# Reshaping a minibinder for a Burkholderiaceae transcriptional regulator

The starting design is a helical minibinder of 85 residues with no reliably predicted place on its target, a putative HTH-type transcriptional regulator from Burkholderiaceae. All structures and binding effects here are computed predictions, not experimental measurements.

Target sequence: MTATLLQETCDRLIGQAKTSVGVSGEVYQVLLRKPGEFPDMEVVADALSMRSRALRRRLESEGTSFVAIVDDVRCSLATEYLKTTRMSTKDIAMLLGFSDPANFRRALKRWTAKGPGELRR

Starting design: ELEAIIGLHPKIVILARLMKRASGGLSRKLRKAKKKHRSSFDEYKSLADKISPKESKRYADRVLSLAADFLEIAAKELEEMAAAQ

In silico complex, binder last:
């Protein structure tokens, strides 16, 4: 029983849970496989054998968007990393695919109305 | 090892949320397993800076064991949902 094996199992199960709800689940699965490599919509669409426009329309019909899914994944992971580790804000930002810590702090404030220090409490 | 546990916990939360939406609620077994895992995770987090590396590994192993229990139940229930379609 290894942490890596359990993470891979969880990623697979998340994808299975999402595919019963349409293409949103497939996008979640792609993004969760390597959190620090948040590919743009064209890359994800290609991985799913779809044109970007078709992917966008399918996500819209499901009541979401590519950006919303990326934000949900990043927000969930950021919150848990801040609560559960001593990783610096810079290291968390890099892990989550942000180009610099300032952009990460702005996104975090937008998502939670809190800064990193407030979430670590 | 710590990094892997940190990465695993949010994924379990996400999976539980998705399964709750898919079936209108969590089964009793899944809810109990989720609670056990969360309690072990909270305990490990509260003690990680206060105990020896050897003790820390024991708590970490318990967190992983309870995560595995949750995932086993989740996998079975997802298979059952797929078979019912």
């Amino acid at each position: 029983m290894t942490a890596t094996l359990l993470q891979e199992t969880c990623d697979r199960l998340i994808g299975q849970a999402k595919t019963s709800v349409g293409v949103s689940g497939e996008v979640y699965q792609v993004l969760l496989r390597k959190p620090g490599e948040f590919p743009d919509m064209e890359v994800v669409a290609d991985a799913l054998s779809m044109r970007s426009r078709a992917l966008r329309r399918r996500l819209e019909s499901e009541g979401t968007s590519f950006v919303a899914i990326v934000d949900d994944v990043r927000c969930s992971l950021a919150t848990e990393y801040l609560k559960t580790t001593r990783m610096s804000t810079k290291d968390i930002a890099m892990l989550l695919g942000f180009s610099d810590p300032a952009n990460f702090r702005r996104a975090l404030k937008r998502w939670t109305a809190k800064g990193p220090g407030e979430l670590r409490r | 090892e710590l990094e892997a546990i940190i990465g695993l916990h949010p994924k379990i939360v996400i999976l539980a949320r998705l399964m709750k939406r898919a079936s209108g609620g969590l089964s009793r077994k899944l809810r109990k397993a989720k609670k056990k895992h969360r309690s072990s995770f909270d305990e490990y987090k509260s003690l990680a800076d206060k105990i020896s590396p050897k003790e820390s590994k024991r708590y970490a192993d318990r967190v992983l064991s309870l995560a595995a229990d949750f995932l086993e139940i989740a996998a079975k229930e997802l298979e059952e949902m797929a078979a019912a379609q």

Each candidate is made from, and compared with, the working design, meaning the best so far. Residues belong to the binder unless identified as the target's.

## Leu8Ala + Ala75Ile

Neither Leu8 in helix 1 nor Ala75 in helix 3 has dependable contacts. What if the first shrinks and the second grows?

Prediction: The pair is expected to hurt. Placement remains uncertain, so contacts cannot explain why.

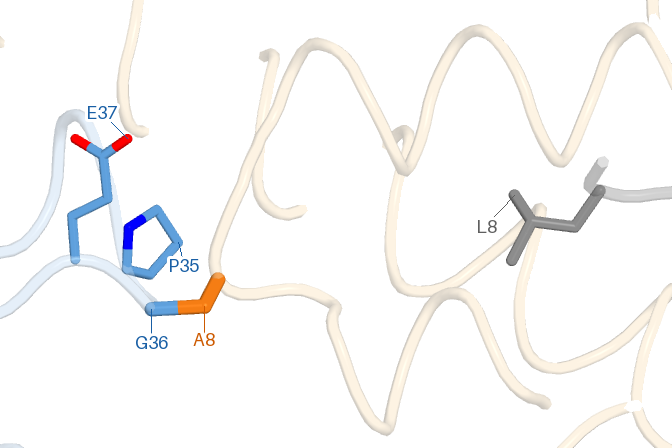
Leu8Ala, with the old side chain gray, the new one orange, and target Pro35, Gly36 and Glu37 blue. Only one of the repeated predictions is pictured each time, with dashes for its possible hydrogen bonds; the text counts only contacts that most of the models share.

## Pro10Asn + Arg17Asp

Pro10 and Arg17, both in helix 1, also lack settled partners. How do asparagine and aspartate fare?

Prediction: The modelled interaction gets much stronger, and this becomes the working design. Asn10 packs against target Leu77 and Tyr81, hydrogen bonding to the latter, while Asp17 hydrogen bonds to target Ser76. Removing proline may also steady the helix, though neither change is tested alone.

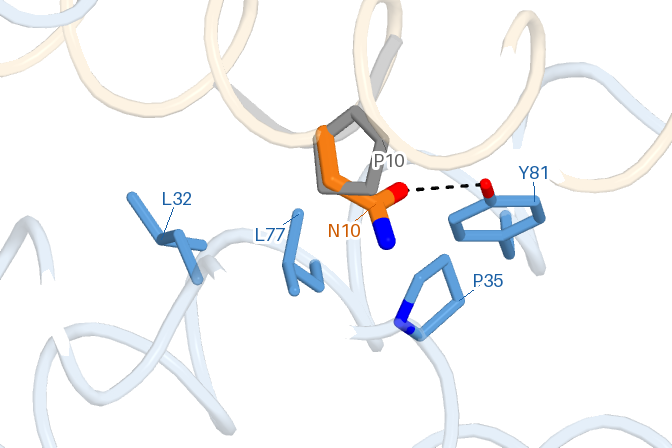
Pro10Asn with target Leu32, Pro35, Leu77 and Tyr81.

## Val13Leu + Leu15Ile

In helix 1, Val13 rests against target Ser76, Leu77 and Glu80, and Leu15 against target Cys10, Leu13 and Ile14. What do similar hydrophobic side chains do here?

Prediction: Predicted binding is weaker. Ile15 keeps the same partners, but binder Leu13 makes no lasting contact, suggesting that its site suits valine's shape.

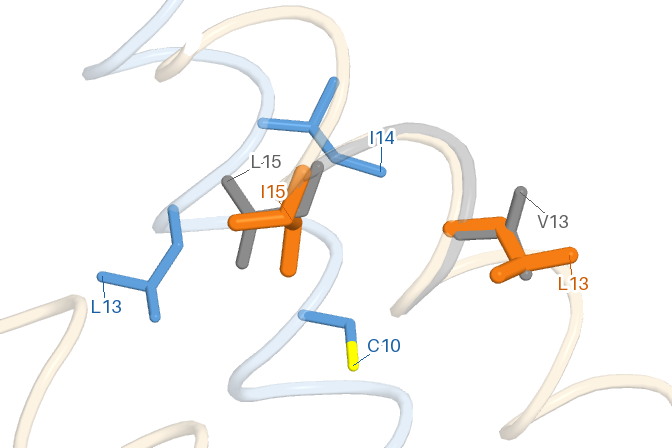
Val13Leu + Leu15Ile with target Cys10, Leu13 and Ile14.

## Gly7Ala + Arg38Glu

Gly7 in helix 1 grazes target Gln7 and Pro35, while Arg38 in helix 2 lies against target Thr84. What follows from adding a methyl group and reversing a charge?

Prediction: These changes are predicted to diminish binding. Ala7 only brushes target Gln7, and Glu38 has no stable partner. Glu3 and Ile6 also leave target Pro35, so lost packing may be responsible.

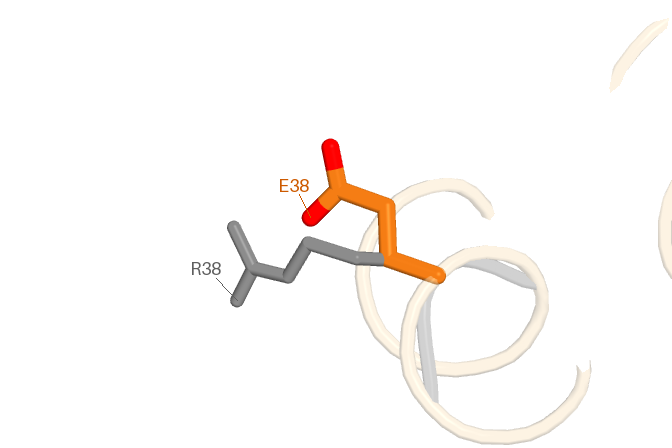
Arg38Glu, with no target residue close enough to draw.

## Val13Ala + Leu15Tyr

Val13 meets the target's Leu77 patch, and Leu15 its Cys10 patch. What if one gets smaller and the other aromatic?

Prediction: The modelled interaction gets much weaker, and the binder has no reliable placement. Alanine may leave a gap, tyrosine may crowd its neighbours, or both.

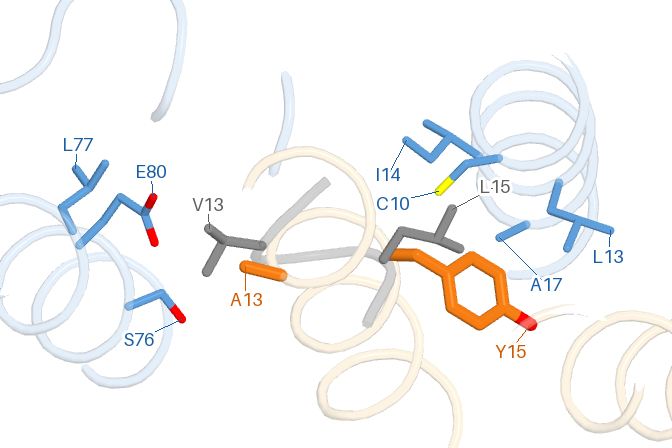
Val13Ala + Leu15Tyr with target Cys10, Leu13, Ile14, Ser76, Leu77 and Glu80.

## Ala4Glu + Leu18Ile

Along helix 1, Ala4 makes a backbone hydrogen bond to target Gln7, and Leu18 touches target Lys18 and Tyr28. Do added charge and altered branching matter?

Prediction: Together they are expected to hurt. The backbone bond survives, but Ile18 trades target Tyr28 for Ala17, and Asp17 loses its hydrogen bond. Branching nearer the backbone may fit position 18 poorly.

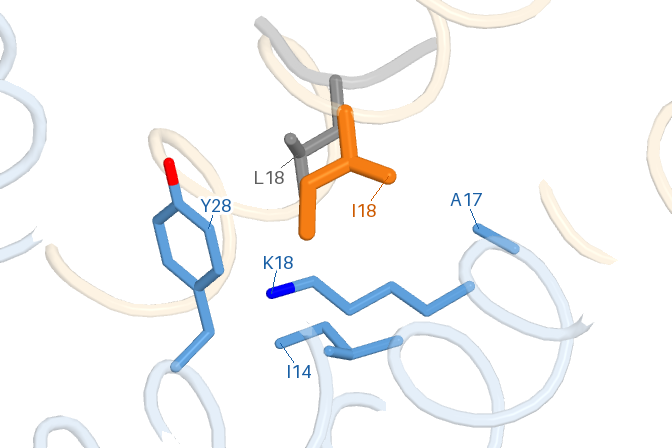
Leu18Ile with target Ile14, Ala17, Lys18 and Tyr28.

## Val13Met + Leu15Gln

Val13 and Leu15 cover patches that include target Leu77 and Ile14, respectively. How do longer, more flexible replacements fare?

Prediction: Predicted binding is far weaker, with no settled arrangement of the complex. Polar glutamine probably suits a greasy patch poorly, and methionine may be too long.

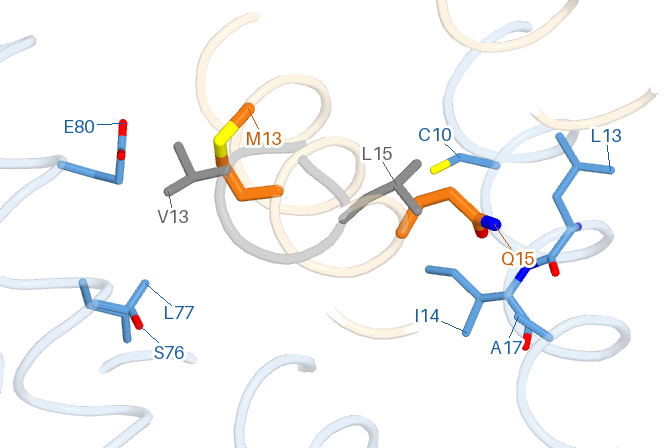
Val13Met + Leu15Gln with target Cys10, Leu13, Ile14, Ser76, Leu77 and Glu80.

## Ile6Phe + Ile14Phe

On helix 1, Ile6 touches target Pro35, while Ile14 nestles among target Tyr28, Leu32, Val73 and Leu77. What if both become aromatic?

Prediction: The pair is predicted to diminish binding. Phe6 holds no steady contact, and Phe14 meets target Ile14 and Lys18 instead. Its ring may be too bulky for the original site.

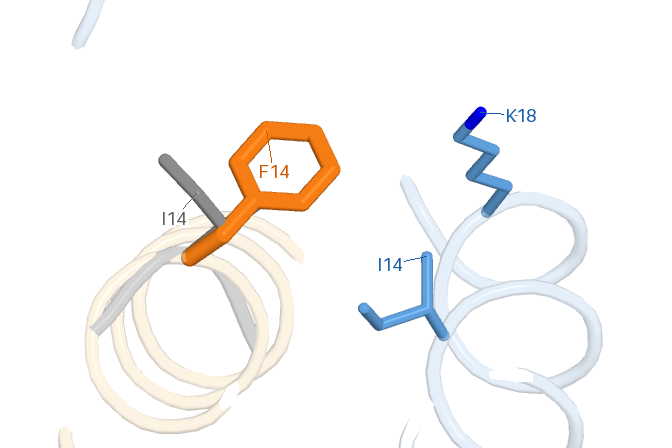
Ile14Phe with target Ile14 and Lys18.

## Ala22Gln

Ala22 in helix 1 just reaches target Ala17. What does a longer, polar side chain do?

Prediction: The modelled interaction gets weaker. Gln22 hydrogen bonds to the backbone of target Ala17, but Ser46 loses its bond to target Arg86. The local gain may not repay the distant loss.

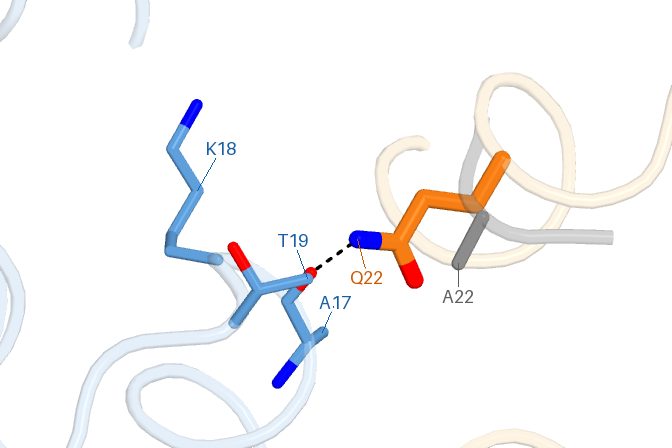
Ala22Gln with target Ala17, Lys18 and Thr19.

## Lys11Ile

Lys11 in helix 1 lies against target Gln7, Cys10, Asp11 and Leu32, forming a salt bridge with the aspartate. How does isoleucine compare?

Prediction: This change is expected to hurt greatly, and the binder's position becomes uncertain. Lysine offers a long nonpolar stem and a charged tip, a combination this site apparently needs.

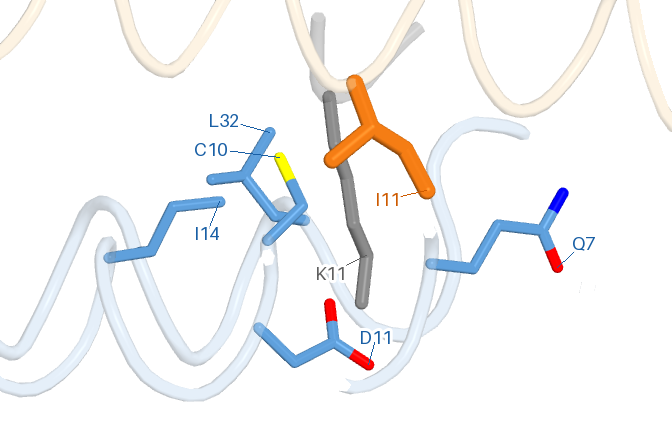
Lys11Ile with target Gln7, Cys10, Asp11 and Leu32.

## Arg21Gln + Lys45Glu

Arg21 in helix 1 forms a salt bridge with target Asp72, and Lys45 in helix 2 touches target Met87. What happens without these positive charges?

Prediction: Predicted binding is weaker. Gln21 only skims target Asp72 and nearby residues, while Glu45 has no lasting contact. The missing salt bridge is a plausible cause, though it is not isolated.

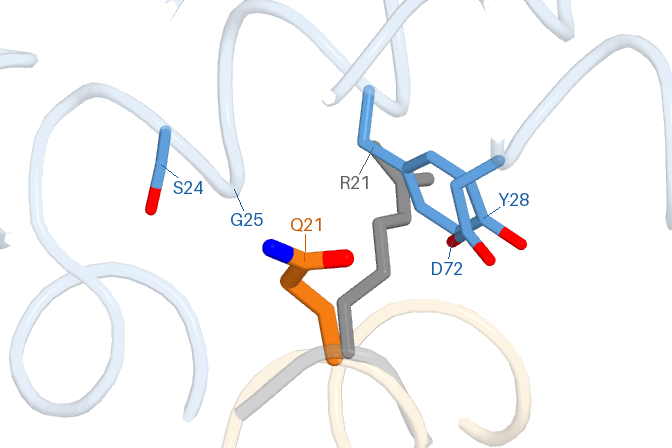
Arg21Gln with target Ser24, Gly25, Tyr28 and Asp72.

## Arg38Gln + Phe41Trp

In helix 2, Arg38 meets target Thr84 and Phe41 meets target Tyr81. What do a neutral amide and a larger ring bring?

Prediction: They are predicted to diminish binding. Neither keeps a stable contact and the binder shifts, suggesting that this part of helix 2 helps seat it.

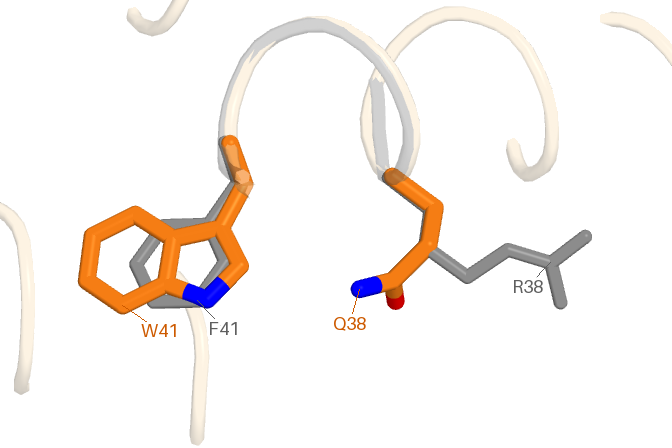
Arg38Gln + Phe41Trp, with no target residue close enough to draw.

## Gly7Val + Leu18Phe

Gly7 lightly contacts target Gln7 and Pro35, while Leu18 leans on target Lys18 and Tyr28. What if both grow?

Prediction: Predicted binding is much stronger, and both changes enter the working design. Val7 packs against target Gln7, Arg33 and Pro35, and Phe18 adds target Ile14 to leucine's partners. Asp42 also gains a salt bridge to target Arg86. Fuller packing probably helps, although the credit cannot be divided.

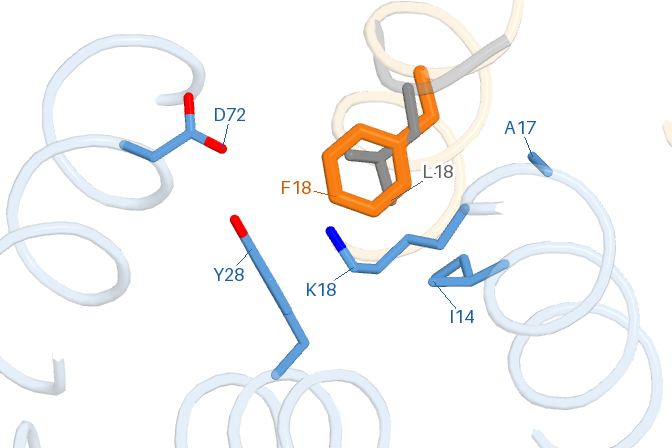
Leu18Phe with target Ile14, Ala17, Lys18 and Tyr28.

## Asn10Asp + Phe18Val

Asn10 touches target Leu77 and hydrogen bonds to target Tyr81, while Phe18 spans target Ile14, Lys18 and Tyr28. How do an acid and a smaller side chain compare?

Prediction: The modelled interaction gets far weaker. The binder shifts, Asp10 has no steady partner, and Val18 reaches only target Ala17. Either the cost of burying a charge or the lost ring could contribute.

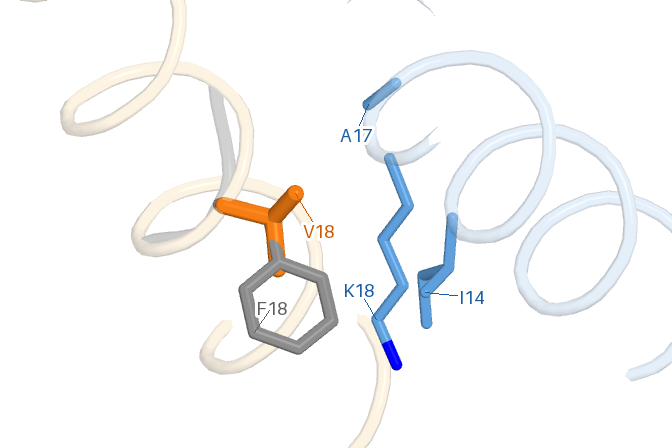
Phe18Val with target Ile14, Ala17 and Lys18.

## Phe18Ile

Phe18 covers target Ile14, Lys18 and Tyr28. What happens when it alone changes, to isoleucine?

Prediction: The swap is predicted to diminish binding sharply. Ile18 touches target Ala17 and Lys18 but misses Tyr28, and Asp42 loses its salt bridge. Reach and shape seem to matter here beyond hydrophobicity.

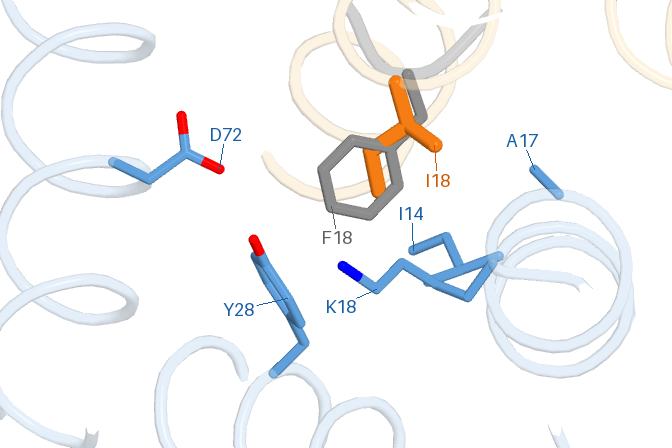
Phe18Ile with target Ile14, Ala17, Lys18 and Tyr28.

## Lys45Val

Lys45 in helix 2 rests on target Met87. What does a short, uncharged side chain do?

Prediction: Valine is predicted to boost binding and joins the working design. Val45 makes no steady target contact, while Phe41 gains one with target Thr85. The benefit may be indirect, as the contacts do not fully explain it.

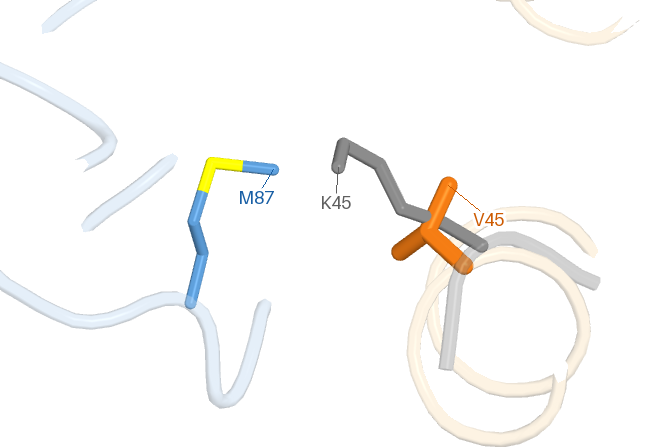
Lys45Val with target Met87.

## Asp17Lys

Asp17 in helix 1 hydrogen bonds to target Ser76. Does reversing its charge matter?

Prediction: Predicted binding is essentially unchanged, so Asp17 stays. Lys17 keeps the hydrogen bond, packs against that serine and adds a salt bridge to target Asp72. The cost of desolvating and ordering lysine may cancel the gain.

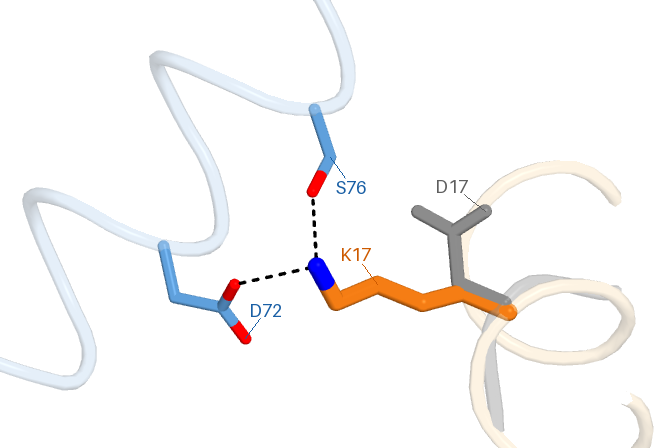
Asp17Lys with target Asp72 and Ser76.

## Pro10Asn + Arg17Asp + Gly7Val + Leu18Phe + Lys45Val

The best design carries these five changes, with a confidently modelled interface and far stronger predicted binding than the start.

Final design: ELEAIIVLHNKIVILADFMKRASGGLSRKLRKAKKKHRSSFDEYVSLADKISPKESKRYADRVLSLAADFLEIAAKELEEMAAAQ

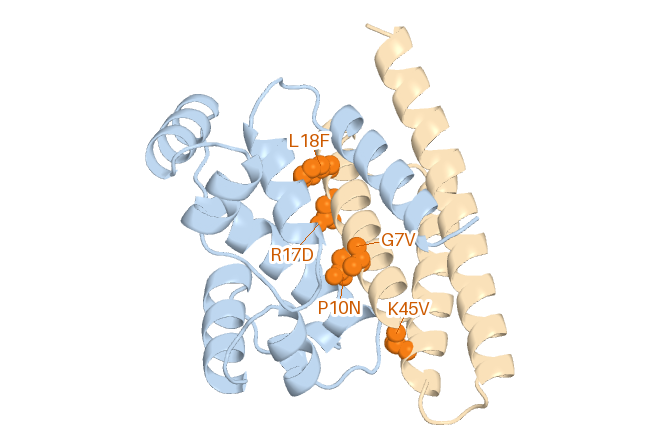
The final complex, with the target pale blue, the binder pale orange and the changed side chains as orange spheres.

## What this target wants from a binder

The predictions favor an interface built on helix 1, with hydrophobic side chains of particular shapes: valine at 7 and 13, isoleucine at 14, leucine at 15, and phenylalanine at 18 reaching target Ile14 and Tyr28. Among these sit polar anchors, with Asn10 bonding to target Tyr81, Lys11 to target Asp11 and Arg21 to target Asp72. Position 17 accepts aspartate or lysine, both of which bond to target Ser76.

Helix 2 adds Arg38, Phe41, Asp42 and Ser46 along the target stretch from Tyr81 to Arg86, with valine favored over lysine at 45. Helix 3 lays Leu64, Leu71 and Leu78 against the target's N-terminal helix.

The predictions argue most directly against isoleucine at 11 or 18 and glutamine at 22. Paired changes also caution against resizing 13 and 15, or placing aromatic rings at 6 and 14. An extra hydrogen bond or salt bridge is not by itself a sign of stronger predicted binding.